The starting design was a 115-residue nanobody that sat against helices and strands of thioredoxin, touching it with all three CDR loops.

Target: MALIHATQEDFEKIASTNEVVVVDFWATWCGPCRAFGPIFEQVSAKFEDVPFVKVDIDQSPDLASAAAIKAVPTVMVIKRGDVIYRQAGALLPADLEDLVNQAKAYDPSKDDENNKDDEGDSVSE

Starting design: QLQLVESGGGLVQAGGSMRLSCAASRNIFFNAVGWHRQAPGKQRELVAKILLSGTDYADSVKGRFTISRDNTKNTVYLQMNSLKVEDTAVYYCAAIDAIGGRTYWGQGTQVTVSS

Every structure and binding outcome here was computed rather than measured. Numbering is sequential along each chain and follows no antibody scheme.

In CDR1, Phe30 lay in a hydrophobic pocket formed by the target's Phe11, Phe25, Leu63, Ala66, Ala67, Met76, Ile78 and Val83, with binder residues Phe29 and Asn27 on the adjoining helices. CDR2 met target Ala15 and the Arg80–Gly81 loop, while CDR3 rested on the target strand carrying Val83 to Arg86. From the framework, Arg69 formed a salt bridge, and Asn71 a hydrogen bond, with target Glu12. Each step mutated the best design so far, called the template.

The predicted effect of L51F+L52F on binding was negative. These CDR2 leucines had touched target Gly81 and Ala15, respectively. Two rings may have been too bulky there, but the variant could not be placed reliably, leaving its contacts unknown.

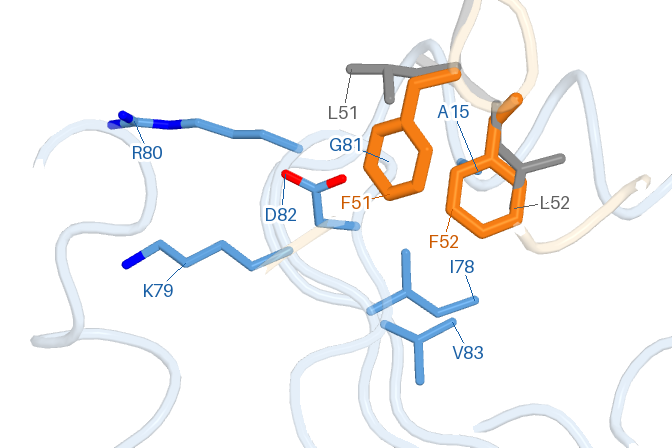
L51F+L52F overlaid on the template's pose near target Ala15 and Gly81, with old side chains gray, new ones orange and target residues blue. These views use one predicted model apiece and draw its polar contacts as dashes; the text goes by what most predictions agree on, which may be fewer bonds.

As for N27R, the binder ended up with weaker predicted binding. Asn27 had hydrogen-bonded to the backbone of target Asp62 and leaned on Ala66. No dependable pose emerged, though arginine is plausibly too long for that close approach.

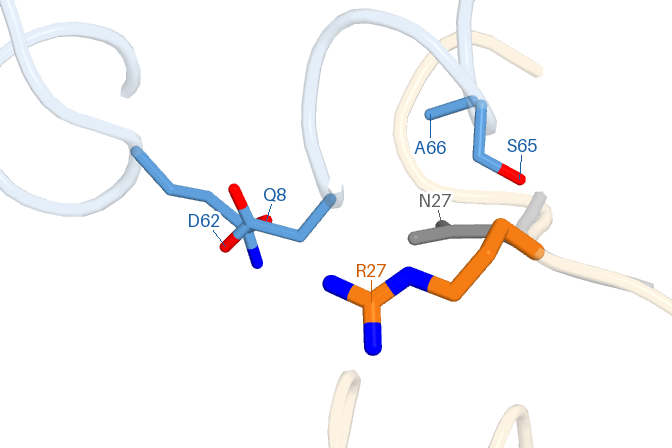
N27R overlaid on the template's pose, beside target Asp62 and Ala66.

Predicted affinity for F30L+A98V was compromised. Phe30 had filled the pocket and Ala98 had touched target Val83, whereas the new arrangement was uncertain. Leucine may have underfilled the pocket, but either mutation could have been responsible.

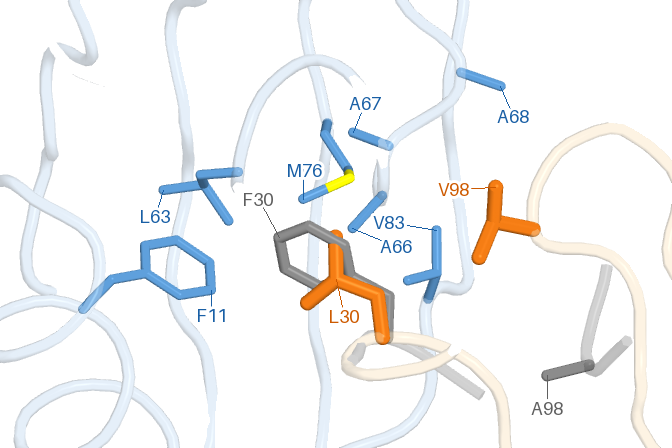
F30L+A98V with target Phe11, Leu63, Met76 and Val83.

In the L52F variant, modelled recognition of the target was poorer, with no trustworthy pose. This isolated one half of the first step: a ring replacing the leucine against target Ala15 was unfavorable by itself, perhaps through crowding.

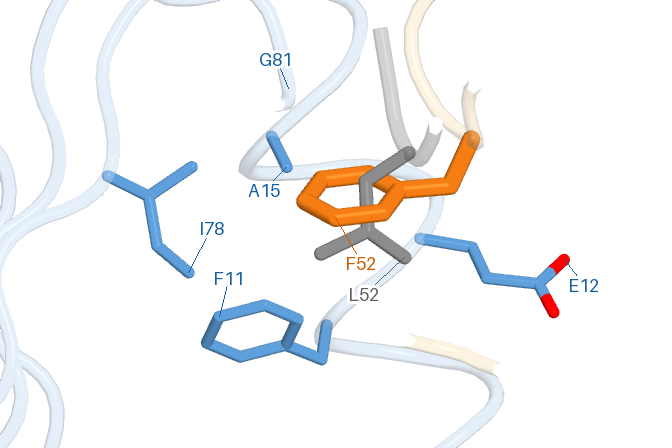
L52F with target Ala15, Ile78 and Gly81.

Binding after F29T was predicted to be weaker. Phe29 had spanned target Gln8, Phe11, Glu12 and Leu63, bridging two helices. Threonine's position was unresolved, but such a small, polar side chain probably could not cover that surface.

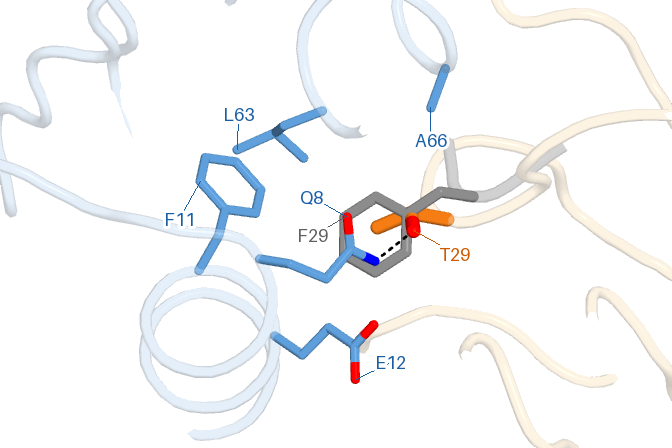
F29T with target Gln8, Phe11, Glu12 and Leu63.

F30L+S53Y had a negative effect on computed binding. Besides shrinking the pocket residue, it replaced Ser53, which had hydrogen-bonded to the backbone of target Arg80, with a large ring. The variant had no clear placement, and the two contributions could not be separated.

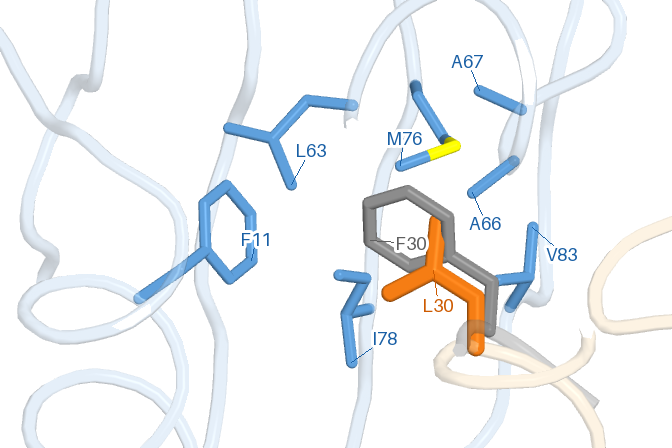
F30L overlaid on the template's pose, among target Phe11, Leu63, Met76 and Ile78.

With I99Y, the binder was expected to bind about as well as before, so the template kept Ile99. Isoleucine had touched target Tyr85 and Arg86; tyrosine retained only Arg86, and the pose shifted. The extra bulk brought no evident benefit.

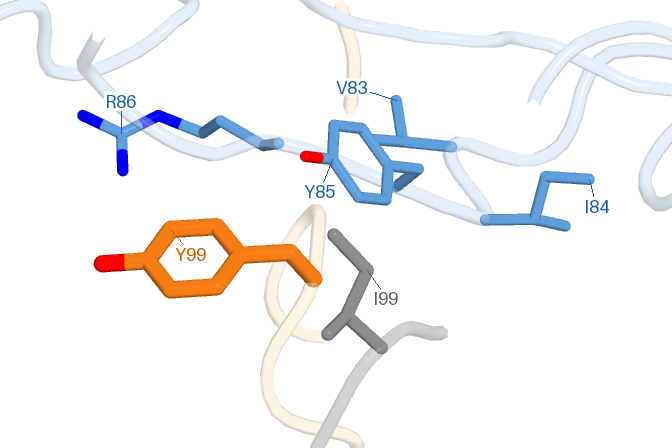
I99Y beside target Val83 through Arg86.

Computed affinity for K49V was reduced. Lys49 in CDR2 had only grazed target Asp112, and the variant gave no reliable pose, so the contacts did not explain the loss.

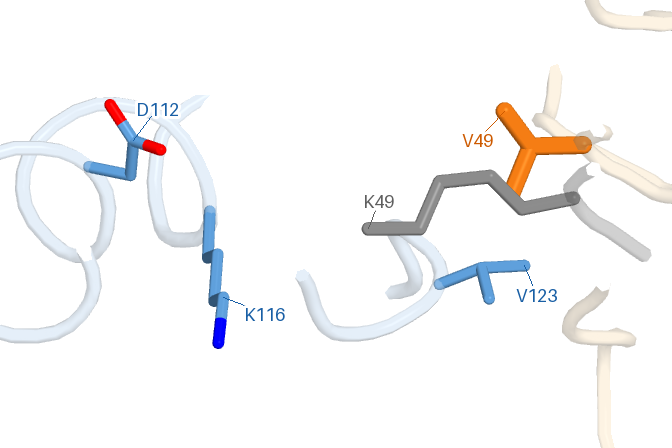
K49V with target Asp112, Lys116 and Val123.

In the F29R+F30Y variant, predicted recognition was poorer. Both phenylalanines had lain against largely nonpolar surface, where a charge or a hydroxyl is costly to bury without a partner. That was a plausible cause, although the new contacts could not be established.

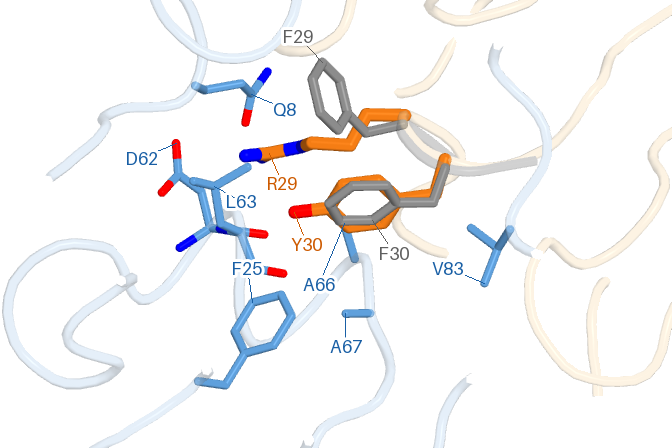
F29R+F30Y overlaid on the template's pose, near target Gln8, Phe25 and Leu63.

Modelled binding after A98Q was stronger, and this variant became the template. Alanine had rested on target Val83, whereas the longer glutamine reached target Asp112 with a hydrogen bond, which may have supplied the gain.

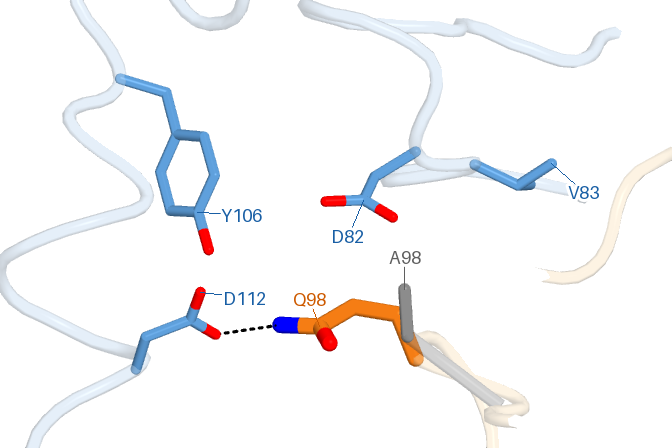
A98Q with target Asp82, Val83 and Asp112.

The predicted effect of A32D+S53E was strongly negative. Ala32 had brushed target Asp82, and Ser53 had bonded to the backbone of target Arg80. With no credible pose to inspect, one reasonable inference was that the added carboxylates were repelled near Asp82.

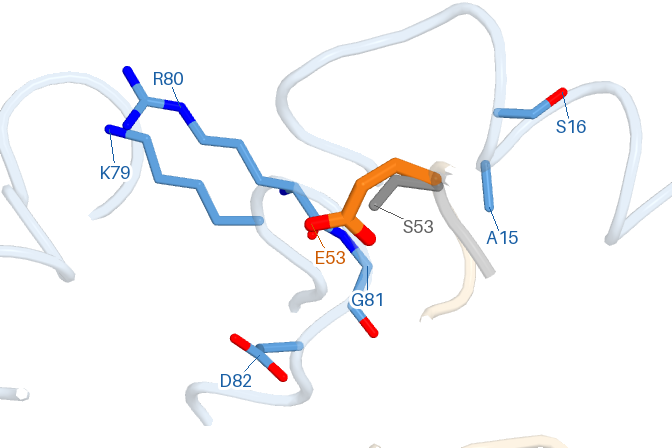
S53E overlaid on the template's pose, near target Ala15, Arg80 and Asp82.

As for L52I, the binder ended up binding better in the prediction, and the mutation joined A98Q in the template. Isoleucine kept the contact with target Ala15 and added Ile78 and Gly81, while the binder's Ser53 moved its packing from target Arg80 to Ala15. Leucine and isoleucine are the same size, so the gain probably came from shape, with branching nearer the backbone fitting where phenylalanine's bulk had not.

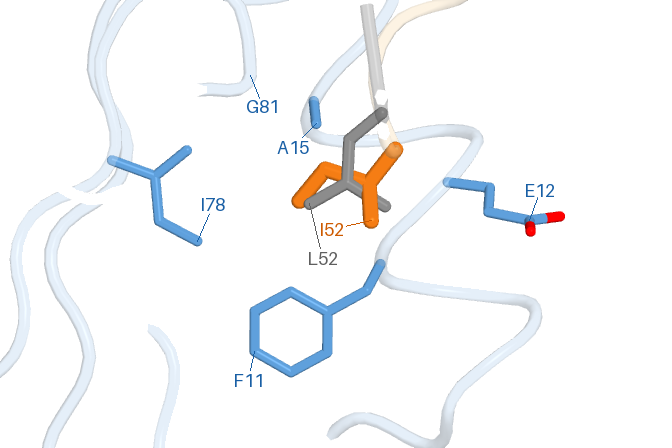
L52I with target Ala15, Ile78 and Gly81.

Predicted affinity for N27S+Q98H was essentially unaltered, and the pair was not kept. Ser27 still touched target Ala66 but lost the bond to Asp62. Gln98, which in this template only skimmed target Asp82 and Val83, gave way to a histidine hydrogen-bonded to Asp82 and Asp111. The binder's Leu51 also reached Asp82. Gains and losses may have cancelled.

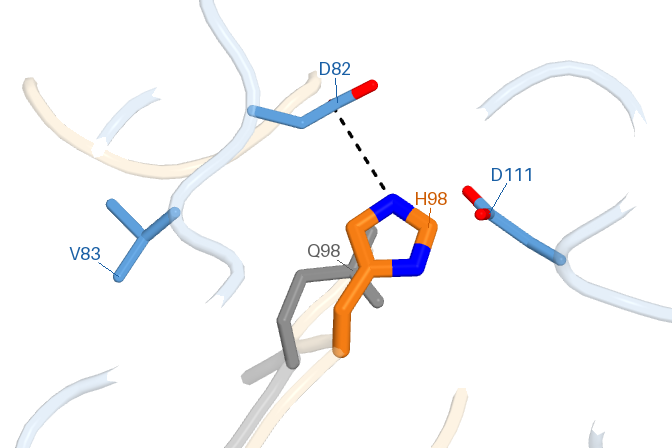
Q98H with target Asp82, Val83 and Asp111.

In the F29L+F30Y variant, computed recognition was far poorer, and the binder's placement was uncertain. Leucine offered less surface to the helices that Phe29 had bridged, and tyrosine again brought a hydroxyl to the pocket position. Both pairs containing F30Y had lost ground, though it was never tried alone.

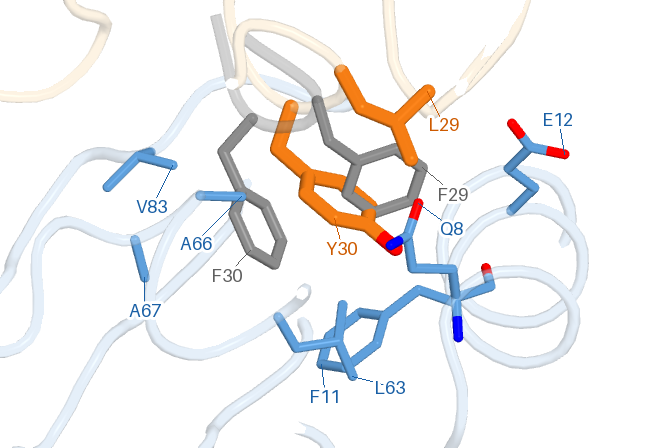
F29L+F30Y overlaid on the template's pose, near target Phe11, Leu63 and Ala67.

Binding after I99P was expected to be weaker. Ile99 by now lay along target Val83, Ile84, Tyr85 and Arg86, and proline let go of Val83. The pose shifted: the binder's Ile52 gained a backbone hydrogen bond to target Gly81, its Ser53 touched target Ser16, and its Asp97 paired with target Arg86. However, the salt bridge from Arg69 to target Glu12 broke, and the losses apparently outweighed the gains.

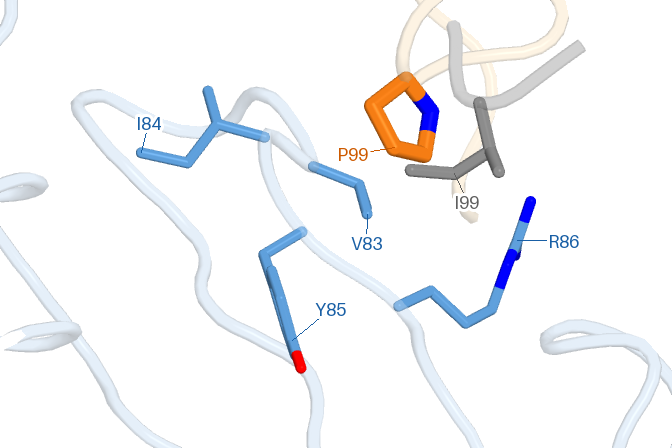
I99P beside target Val83 through Arg86.

F30I+Q98S had a strongly negative effect on modelled binding and left no dependable pose. Gln98 had made only glancing contact while Phe30 had filled the pocket, so losing the ring was the likelier cause, though this step did not isolate it.

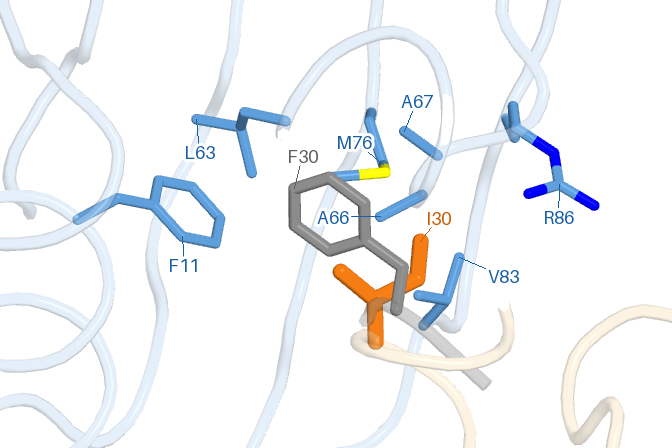
F30I with target Phe11, Leu63, Met76 and Val83.

With Q98L+I99P, the binder was predicted to bind better, and both mutations entered the template. Unlike the loosely engaged glutamine, Leu98 packed against target Ala67 and Val83 at the pocket's rim and made a backbone hydrogen bond to Arg86. Pro99 covered target Val83, Ile84 and Tyr85, giving up isoleucine's contact with Arg86. Proline alone had been unfavorable, so leucine may have anchored the loop in a position that accommodated it.

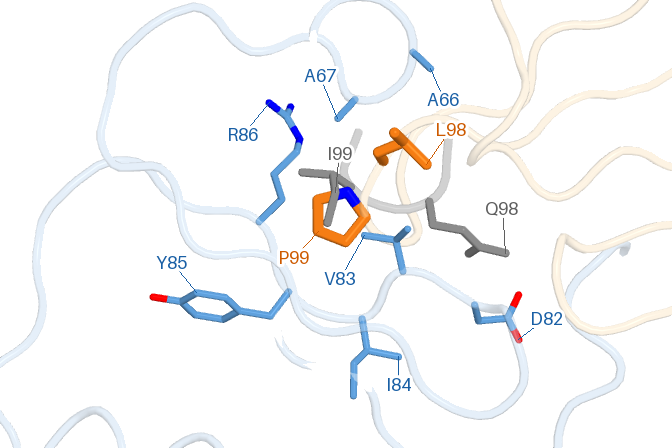
Q98L+I99P with target Ala67 and Val83 through Arg86.

Computed affinity for G100A+T103I was improved, and both were carried forward. Gly100 had scarcely met target Val83, whereas Ala100 formed a backbone-to-backbone hydrogen bond with it. Binder position 103 had no lasting target contact before or after. The less flexible alanine may have steadied the loop against the strand, but an indirect contribution from Ile103 remained possible.

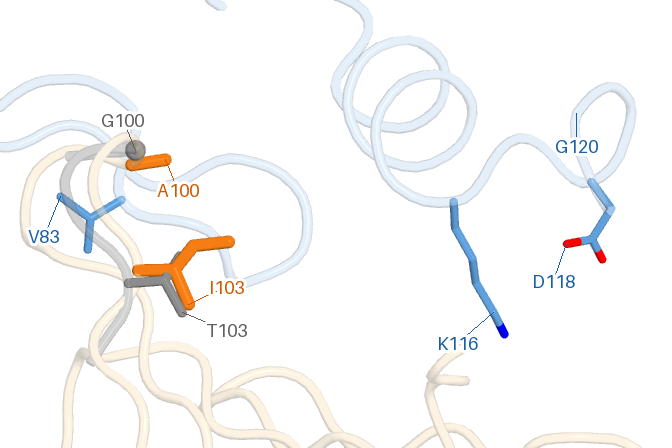
G100A+T103I with target Val83, Lys116 and Asp118.

In the S53Q variant, predicted recognition was far poorer. Ser53 had nestled against target Ala15 while bonding to the backbone of Arg80. The variant could not be placed with confidence, but since glutamine can also donate hydrogen bonds, its length was the likely problem.

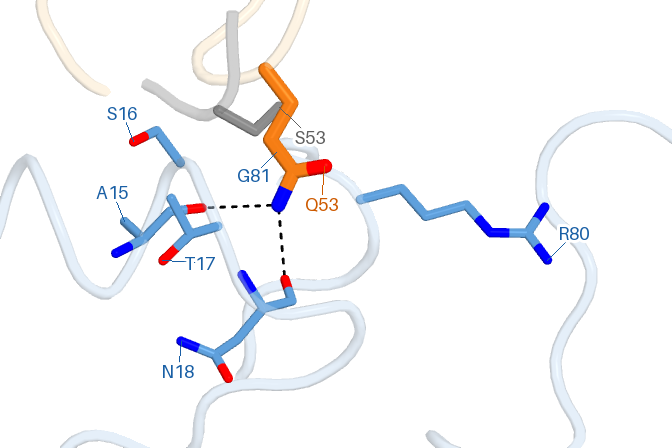
S53Q with target Ala15, Ser16, Arg80 and Gly81.

The best design overall carried L52I+A98L+I99P+G100A+T103I. It had a confidently modelled interface and was predicted to bind far better than the start.

Final design: QLQLVESGGGLVQAGGSMRLSCAASRNIFFNAVGWHRQAPGKQRELVAKILISGTDYADSVKGRFTISRDNTKNTVYLQMNSLKVEDTAVYYCAAIDLPAGRIYWGQGTQVTVSS

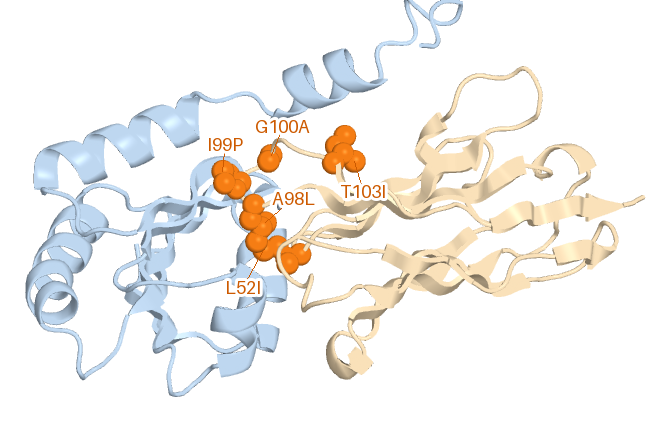
The whole final complex, with the target pale blue, the binder pale orange and side chains that differ from the start as orange spheres.

Against this face of thioredoxin, the predictions favored a hydrophobic core built on two binder phenylalanines: Phe30 in the pocket and Phe29 across the neighboring helices. Around them, they favored aliphatic side chains, with Ile52 against target Ala15 and Ile78, and Leu98 against target Ala67 and Val83. In the company of Leu98, the binder's Pro99 and Ala100 followed the target strand through packing and a backbone hydrogen bond. At the edges, the best design kept small, polar Ser53 and Asn27 bonded to target backbone, along with the salt bridge from Arg69 to target Glu12.

The predictions disfavored every variant that replaced either phenylalanine, as well as a ring at binder position 52, larger side chains at 53, arginine at 27, valine in place of Lys49, the acidic pair at 32 and 53, and proline at 99 on its own.